Side-chain changes in a minibinder against the TonB C-terminal domain

The surface covered by the binder, on the C-terminal domain of TonB from Moheibacter sediminis, consisted mostly of beta strands, with exposed backbone edges and hydrophobic side chains bordered by lysines and arginines. The 76-residue minibinder paired its own strands with these edges and laid its helices against the side chains.

Target sequence: MIIYTIRQIQSNSDTQNEKPIIYTAIEKEAVFKGGDSKLNQYISQHLNIPESAHNFSGKVIVNFVVNEDGSVSNIEIKQTIPIELKNEIEKLFKNMPNWTPAKSEGKNVKMRKIFPVLFSGNE

Starting binder sequence: SEEEKEKEHEEEFLSVGDIALDLFEEIIKENKGKKKLPEFYVSVNGFEEVFTEKRIKRFEELFRKRFGNDYEITSQ

The binder's first strand ran between target segments around Tyr4 and Ile114, and its second followed the other side of the Tyr4 segment. All structures and shifts in binding described here were computed, not measured. Each variant was made from, and compared with, the current lead, initially the starting binder.

S15M, in the first helix, was predicted to leave binding about the same. Binder Ser15 had no steady target contact, whereas methionine reached target Ile61. That hydrophobic contact brought no evident benefit here, and the change was not kept.

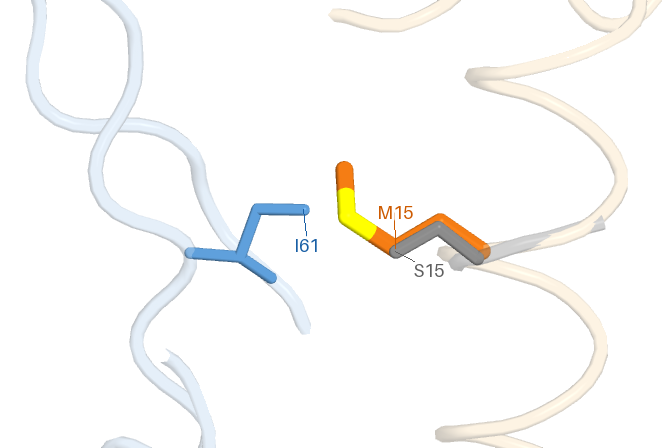
S15M beside target Ile61, with the old side chain gray, the new one orange and the target blue. Here and below, any dashes link polar atoms that lie close in one sampled model; some don't hold up in repeat predictions, and the text doesn't count them.

With S75V, in the second strand, expected affinity hardly moved. Serine and valine both rested against target Tyr4. Elsewhere, binder Phe47 gained packing while binder Asn45 lost its backbone hydrogen bond to target Ile114. The starting binder remained the current lead.

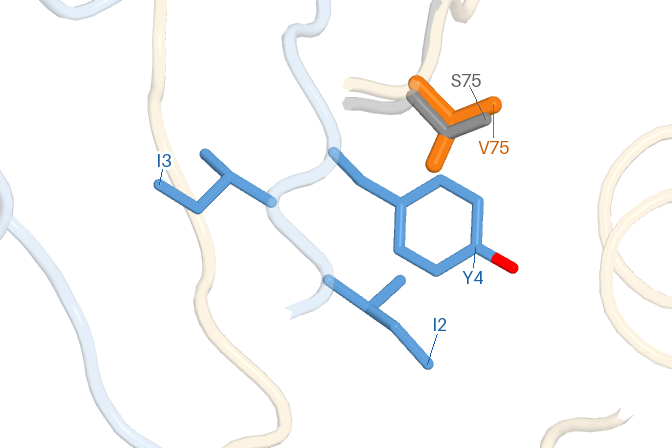
S75V with target Ile2, Ile3 and Tyr4.

A20H+E39K was predicted to impair binding severely and was dropped. Binder Ala20, in the first helix, had only grazed target Ile114, while loop residue Glu39 had formed a salt bridge with target Arg7. The variant could not be placed reliably on the target. A partly buried polar histidine or a lysine repelled by arginine could be responsible, but neither was tested alone.

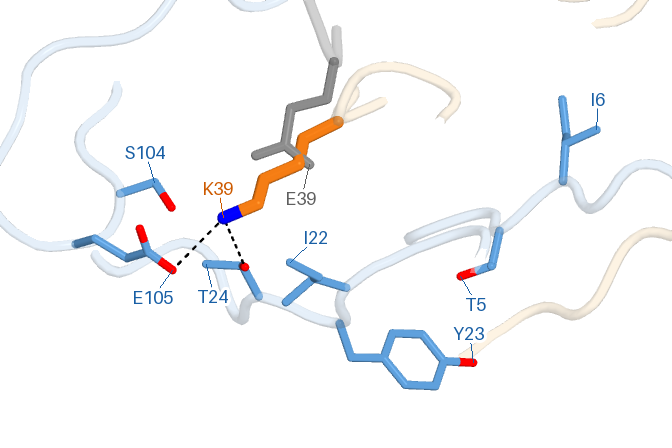
E39K with nearby target residues, including Thr5, Tyr23 and Glu105.

Y71Q, in the second strand, was expected to reduce affinity sharply. Binder Tyr71 had lain against target Ile6 and Gln8, and with glutamine no dependable bound arrangement emerged. A polar amide may have been a poor cover for the isoleucine. Tyrosine stayed.

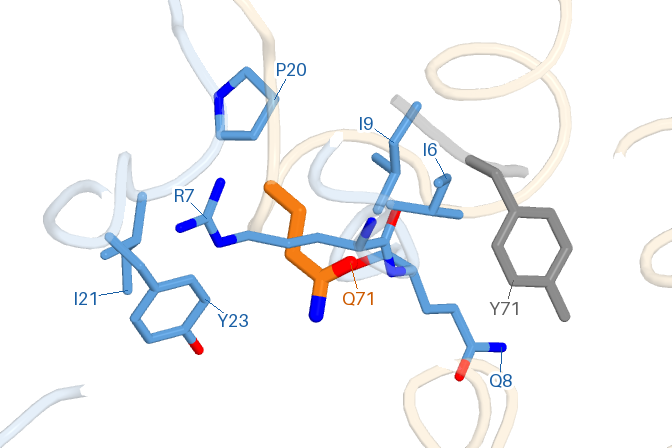
Y71Q laid onto the earlier design's pose, near target Ile6, Arg7, Gln8 and Ile9.

The modelled interaction got stronger with A20M+N45S. In the binder's first helix, Met20 packed against target Tyr4 and Ile114, plausibly filling space that alanine had left empty. Binder Ser45, in the loop after the first strand, kept the backbone hydrogen bond to target Ile114 and added contact with target Met1. The credit could not be divided, and both changes entered the current lead.

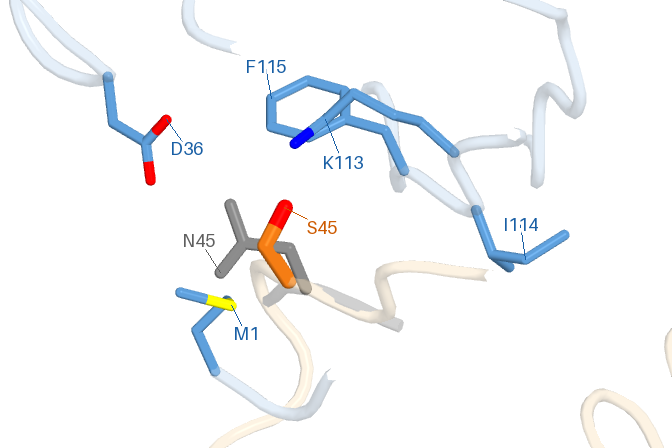
N45S with target Met1, Asp36 and Lys113 to Phe115.

S15M, made on this new background, was predicted to improve binding. Where serine had lacked a steady partner, binder Met15 now touched target Gln79 as well as Ile61. Nearby, binder Val16 gained contact with target Ile114, and binder Ile19 with target Asn63 and Ile114, suggesting a more closely seated helix. The change was carried forward, a reminder that a neutral substitution can merit retesting once its surroundings differ.

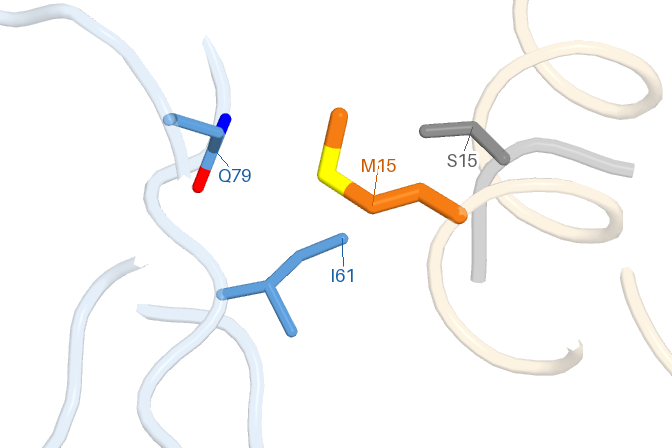
S15M with target Ile61 and Gln79.

The Y41D variant was predicted to bind far more weakly and was discarded. From the binder's first strand, Tyr41 had spanned target Ile3, Thr5, Ile26, Val109 and Met111, with a backbone hydrogen bond to target Arg112. Aspartate hydrogen-bonded to Thr5 but lost Val109, Met111 and the backbone bond. A short, charged side chain probably suited this largely hydrophobic patch badly.

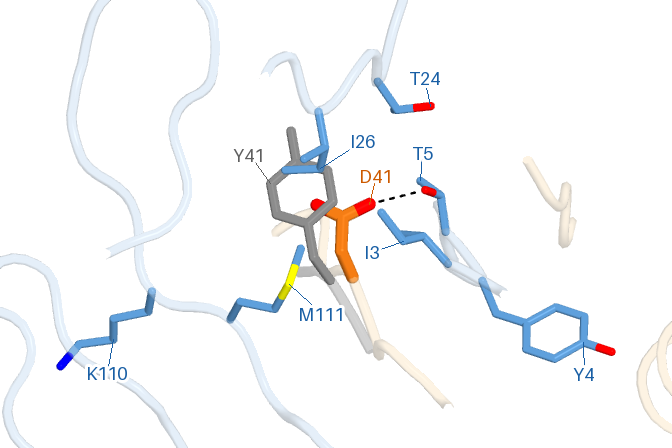
Y41D among target residues including Ile3, Thr5, Ile26 and Met111.

I19A+F47L made the modelled interaction much weaker. In the binder's first helix, Ala19 touched target Lys78 instead of Asn63 and Ile114. In the binder's loop, Leu47 kept target Ile61 and Pro116 but gave up Ile114 and Phe115. Both smaller side chains thus withdrew from Ile114, a likely cost, though their shares were unknown. Neither was kept.

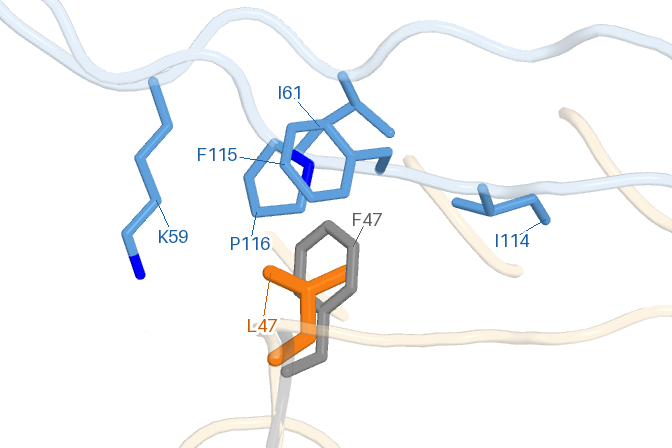
F47L with target Lys59, Ile61 and Ile114 to Pro116.

F24G+I73M was expected to reduce affinity and was set aside. Glycine removed the contact between binder Phe24 and target Ile6, and may also have loosened the first helix. Binder Met73, in the second strand, kept target Tyr4 and added Ile6, but the pair still fell short.

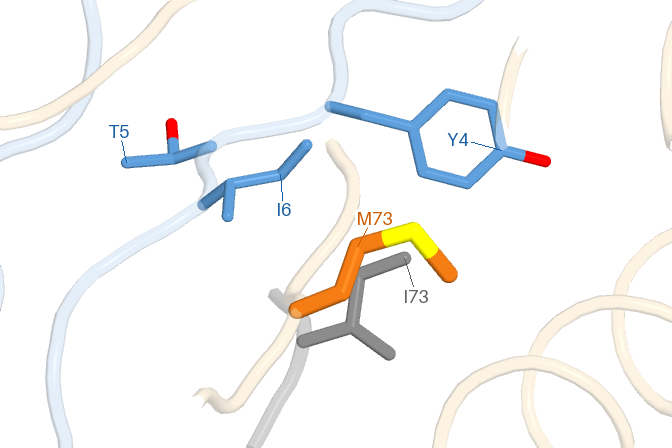
I73M with target Tyr4, Thr5 and Ile6.

Predicted binding was essentially unchanged by L23H+Y71V, which was not adopted. Binder His23, in the first helix, retained leucine's packing against target Arg112 and added a hydrogen bond to it. Binder Val71 only brushed target Ile6, Arg7 and Ile9. Set beside Y71Q, this suggested that a hydrophobic, strand-favoring residue could stand in for the ring, although His23 might have offset a loss.

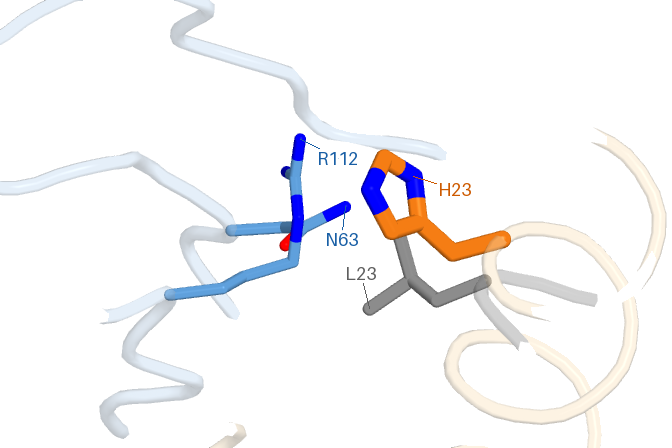
L23H with target Asn63 and Arg112.

F59Y, in the second helix, had no appreciable effect on expected affinity. Either ring lay against target Tyr4, and the added hydroxyl found no new target partner. The current lead kept phenylalanine.

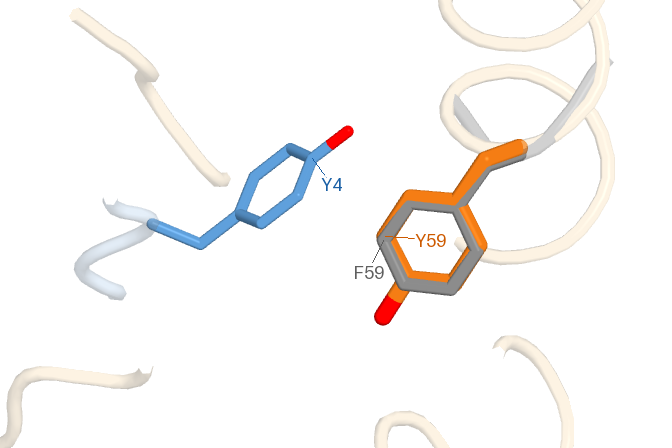
F59Y beside target Tyr4.

E12M+Y41L was predicted to impair binding and was not retained. Binder Met12, in the first helix, still touched target Lys59 and added Ile61, but gave up glutamate's salt bridge to the lysine. Binder Leu41 lost target Ile3 and Val109 while preserving Met111 and the backbone bond to target Arg112. That may explain why the setback was smaller than with aspartate, though the accompanying change blurred the comparison.

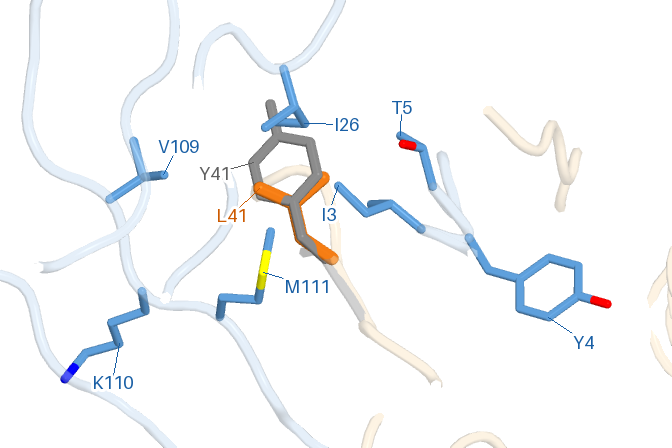
Y41L among target residues including Ile3, Thr5, Ile26, Val109 and Met111.

The modelled interaction held steady with D70E, in the loop before the second strand. Both residues bonded to target Ile9 through the backbone, which a longer side chain need not disturb. New contacts from binder Glu72 and Gln76 made no evident difference, and the current lead stood.

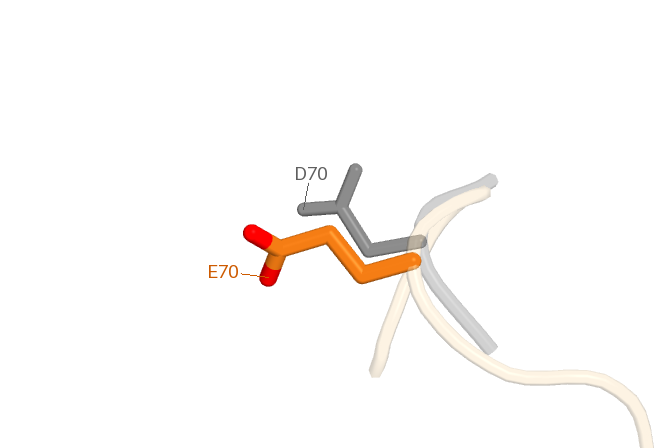
D70E, with no target residue close enough to be drawn.

Y41Q was expected to reduce affinity greatly, so tyrosine again stayed. Like aspartate, glutamine kept target Ile3, Thr5 and Ile26 but lost Val109, Met111 and the backbone bond to Arg112. Because glutamine is neutral, charge alone could not explain the pattern, and the position more likely needed hydrophobic bulk.

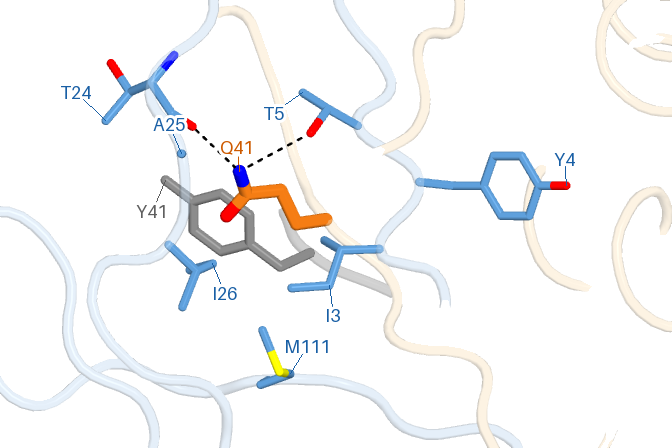
Y41Q with target residues including Ile3, Thr5, Ile26 and Met111.

The L37Q+E39A variant was predicted to bind about as tightly as the current lead and did not replace it. In the loop before the first strand, binder Gln37 touched target Gln8, whereas leucine had touched Ile6 and Arg7. Binder Ala39 met target Arg7 and removed a negative charge that by then sat near target Glu105. Lost packing and relieved repulsion may have cancelled out.

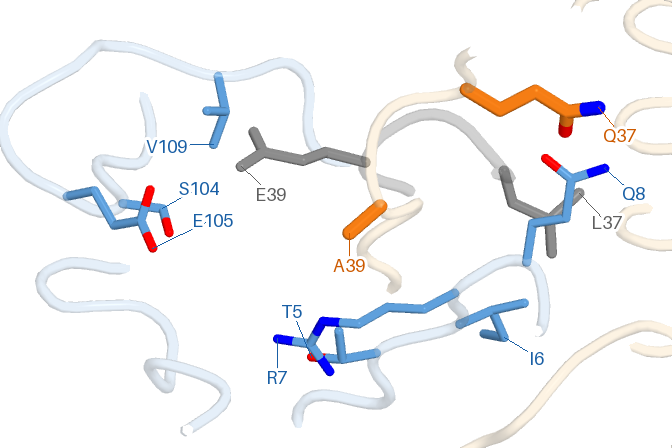
L37Q+E39A with target residues including Ile6, Arg7, Gln8 and Glu105.

With F40Y+F51L, both in loops, the modelled interaction became far weaker. Binder Tyr40 traded a backbone hydrogen bond with target Thr5 for one with Ile6, and also packed against and hydrogen-bonded to target Arg112. Binder Leu51 still touched target Ile2. These local contacts did not explain the result, although binder Val16 and Ile19 lost packing farther away. The pair was rejected.

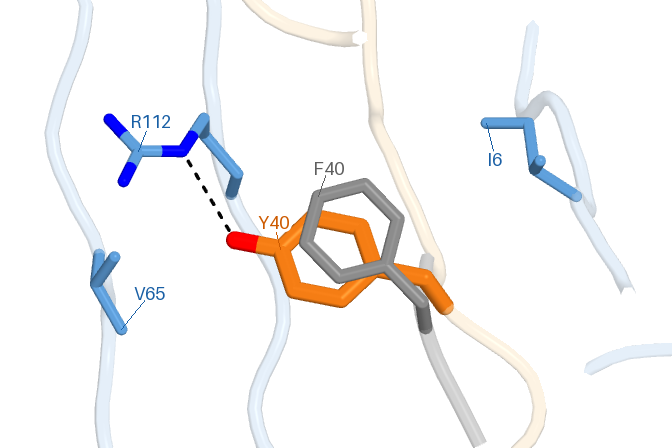
F40Y with target Ile6, Val65 and Arg112.

G46P, in the loop after the first strand, was expected to enhance affinity. Binder Gly46 had scarcely reached target Asp36 and Pro116, whereas proline sat against target Phe115 and Pro116. Binder Val44 also gained packing with target Ile2 and Ile114, though some other contacts lapsed. Proline probably added hydrophobic surface while restraining a flexible loop, and it joined the current lead.

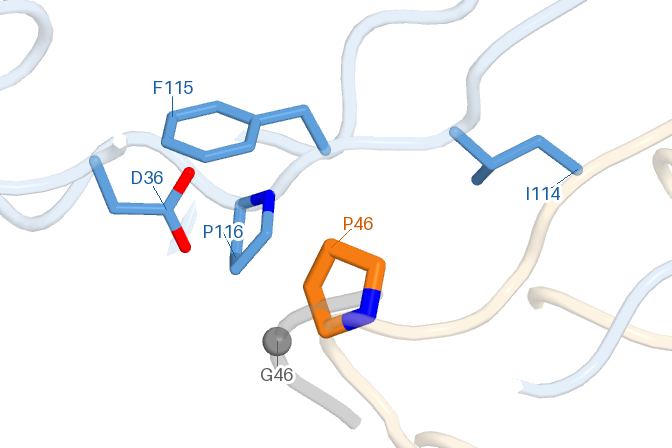
G46P with target Asp36, Ile114, Phe115 and Pro116.

F40K+E48F, again in loops, was predicted to impair binding heavily and was not kept. Binder Lys40 still touched target Ile6, with its backbone bond moved there from Thr5. Binder Glu48 had bonded to the backbone of target Met1 and touched Ile2, but Phe48 lay against target Ile61, Ile114, Phe115 and Pro116. Binder Phe47 had occupied that patch, so the new contacts may have reflected a disruptive loop rearrangement, although neither change was isolated.

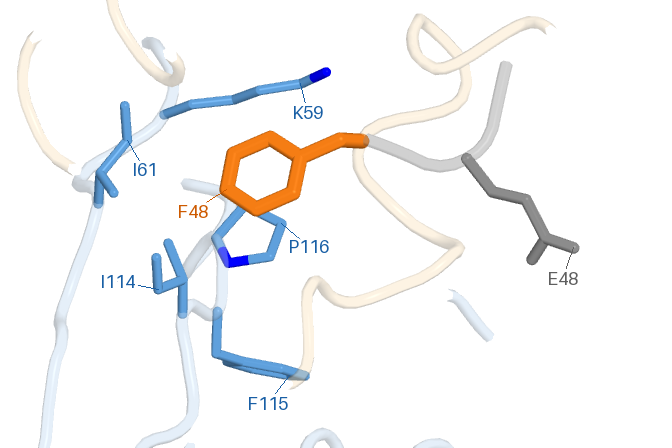
E48F, with the old binder laid onto the new pose, near target Lys59, Ile61 and Ile114 to Pro116.

The best design overall carried S15M+A20M+N45S+G46P. It was predicted to bind far more tightly than the starting binder, with a confidently modelled interface.

Final binder sequence: SEEEKEKEHEEEFLMVGDIMLDLFEEIIKENKGKKKLPEFYVSVSPFEEVFTEKRIKRFEELFRKRFGNDYEITSQ

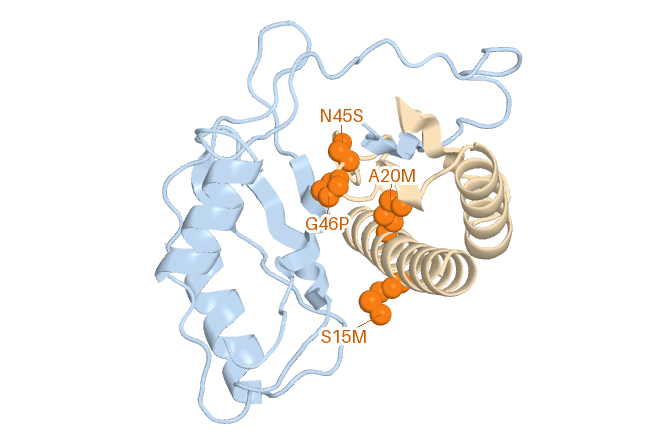
The whole final complex, with the target pale blue, the binder pale orange and side chains that differ from the start as orange spheres.

Taken together, the predictions favored a binder that paired with the target's strand edges, through binder residues 41 to 44 and 70 to 76, and covered the neighboring hydrophobic side chains. Binder position 41 did best with tyrosine reaching across to target Val109 and Met111. Around target Ile61 and Ile114 to Pro116, the preferred binder residues were nonpolar: Met15 and Ile19 from the helix, and rigid Pro46 and aromatic Phe47 from the loop. Binder Met20, favored together with Ser45, covered target Tyr4, as did either ring tried at binder position 59, while binder Phe24 and Tyr71 covered target Ile6. At the rim, acidic binder residues faced target Arg7, Lys59 and Lys78, though their individual worth was not established.

The predictions argued most directly against aspartate or glutamine at binder position 41 and glutamine at 71. Paired changes also cautioned against shrinking binder Ile19, Phe24 or Phe47, replacing Phe40, adding a competing ring at 48, or combining His20 with Lys39. They favored extending hydrophobic cover while leaving the strand pairing in place.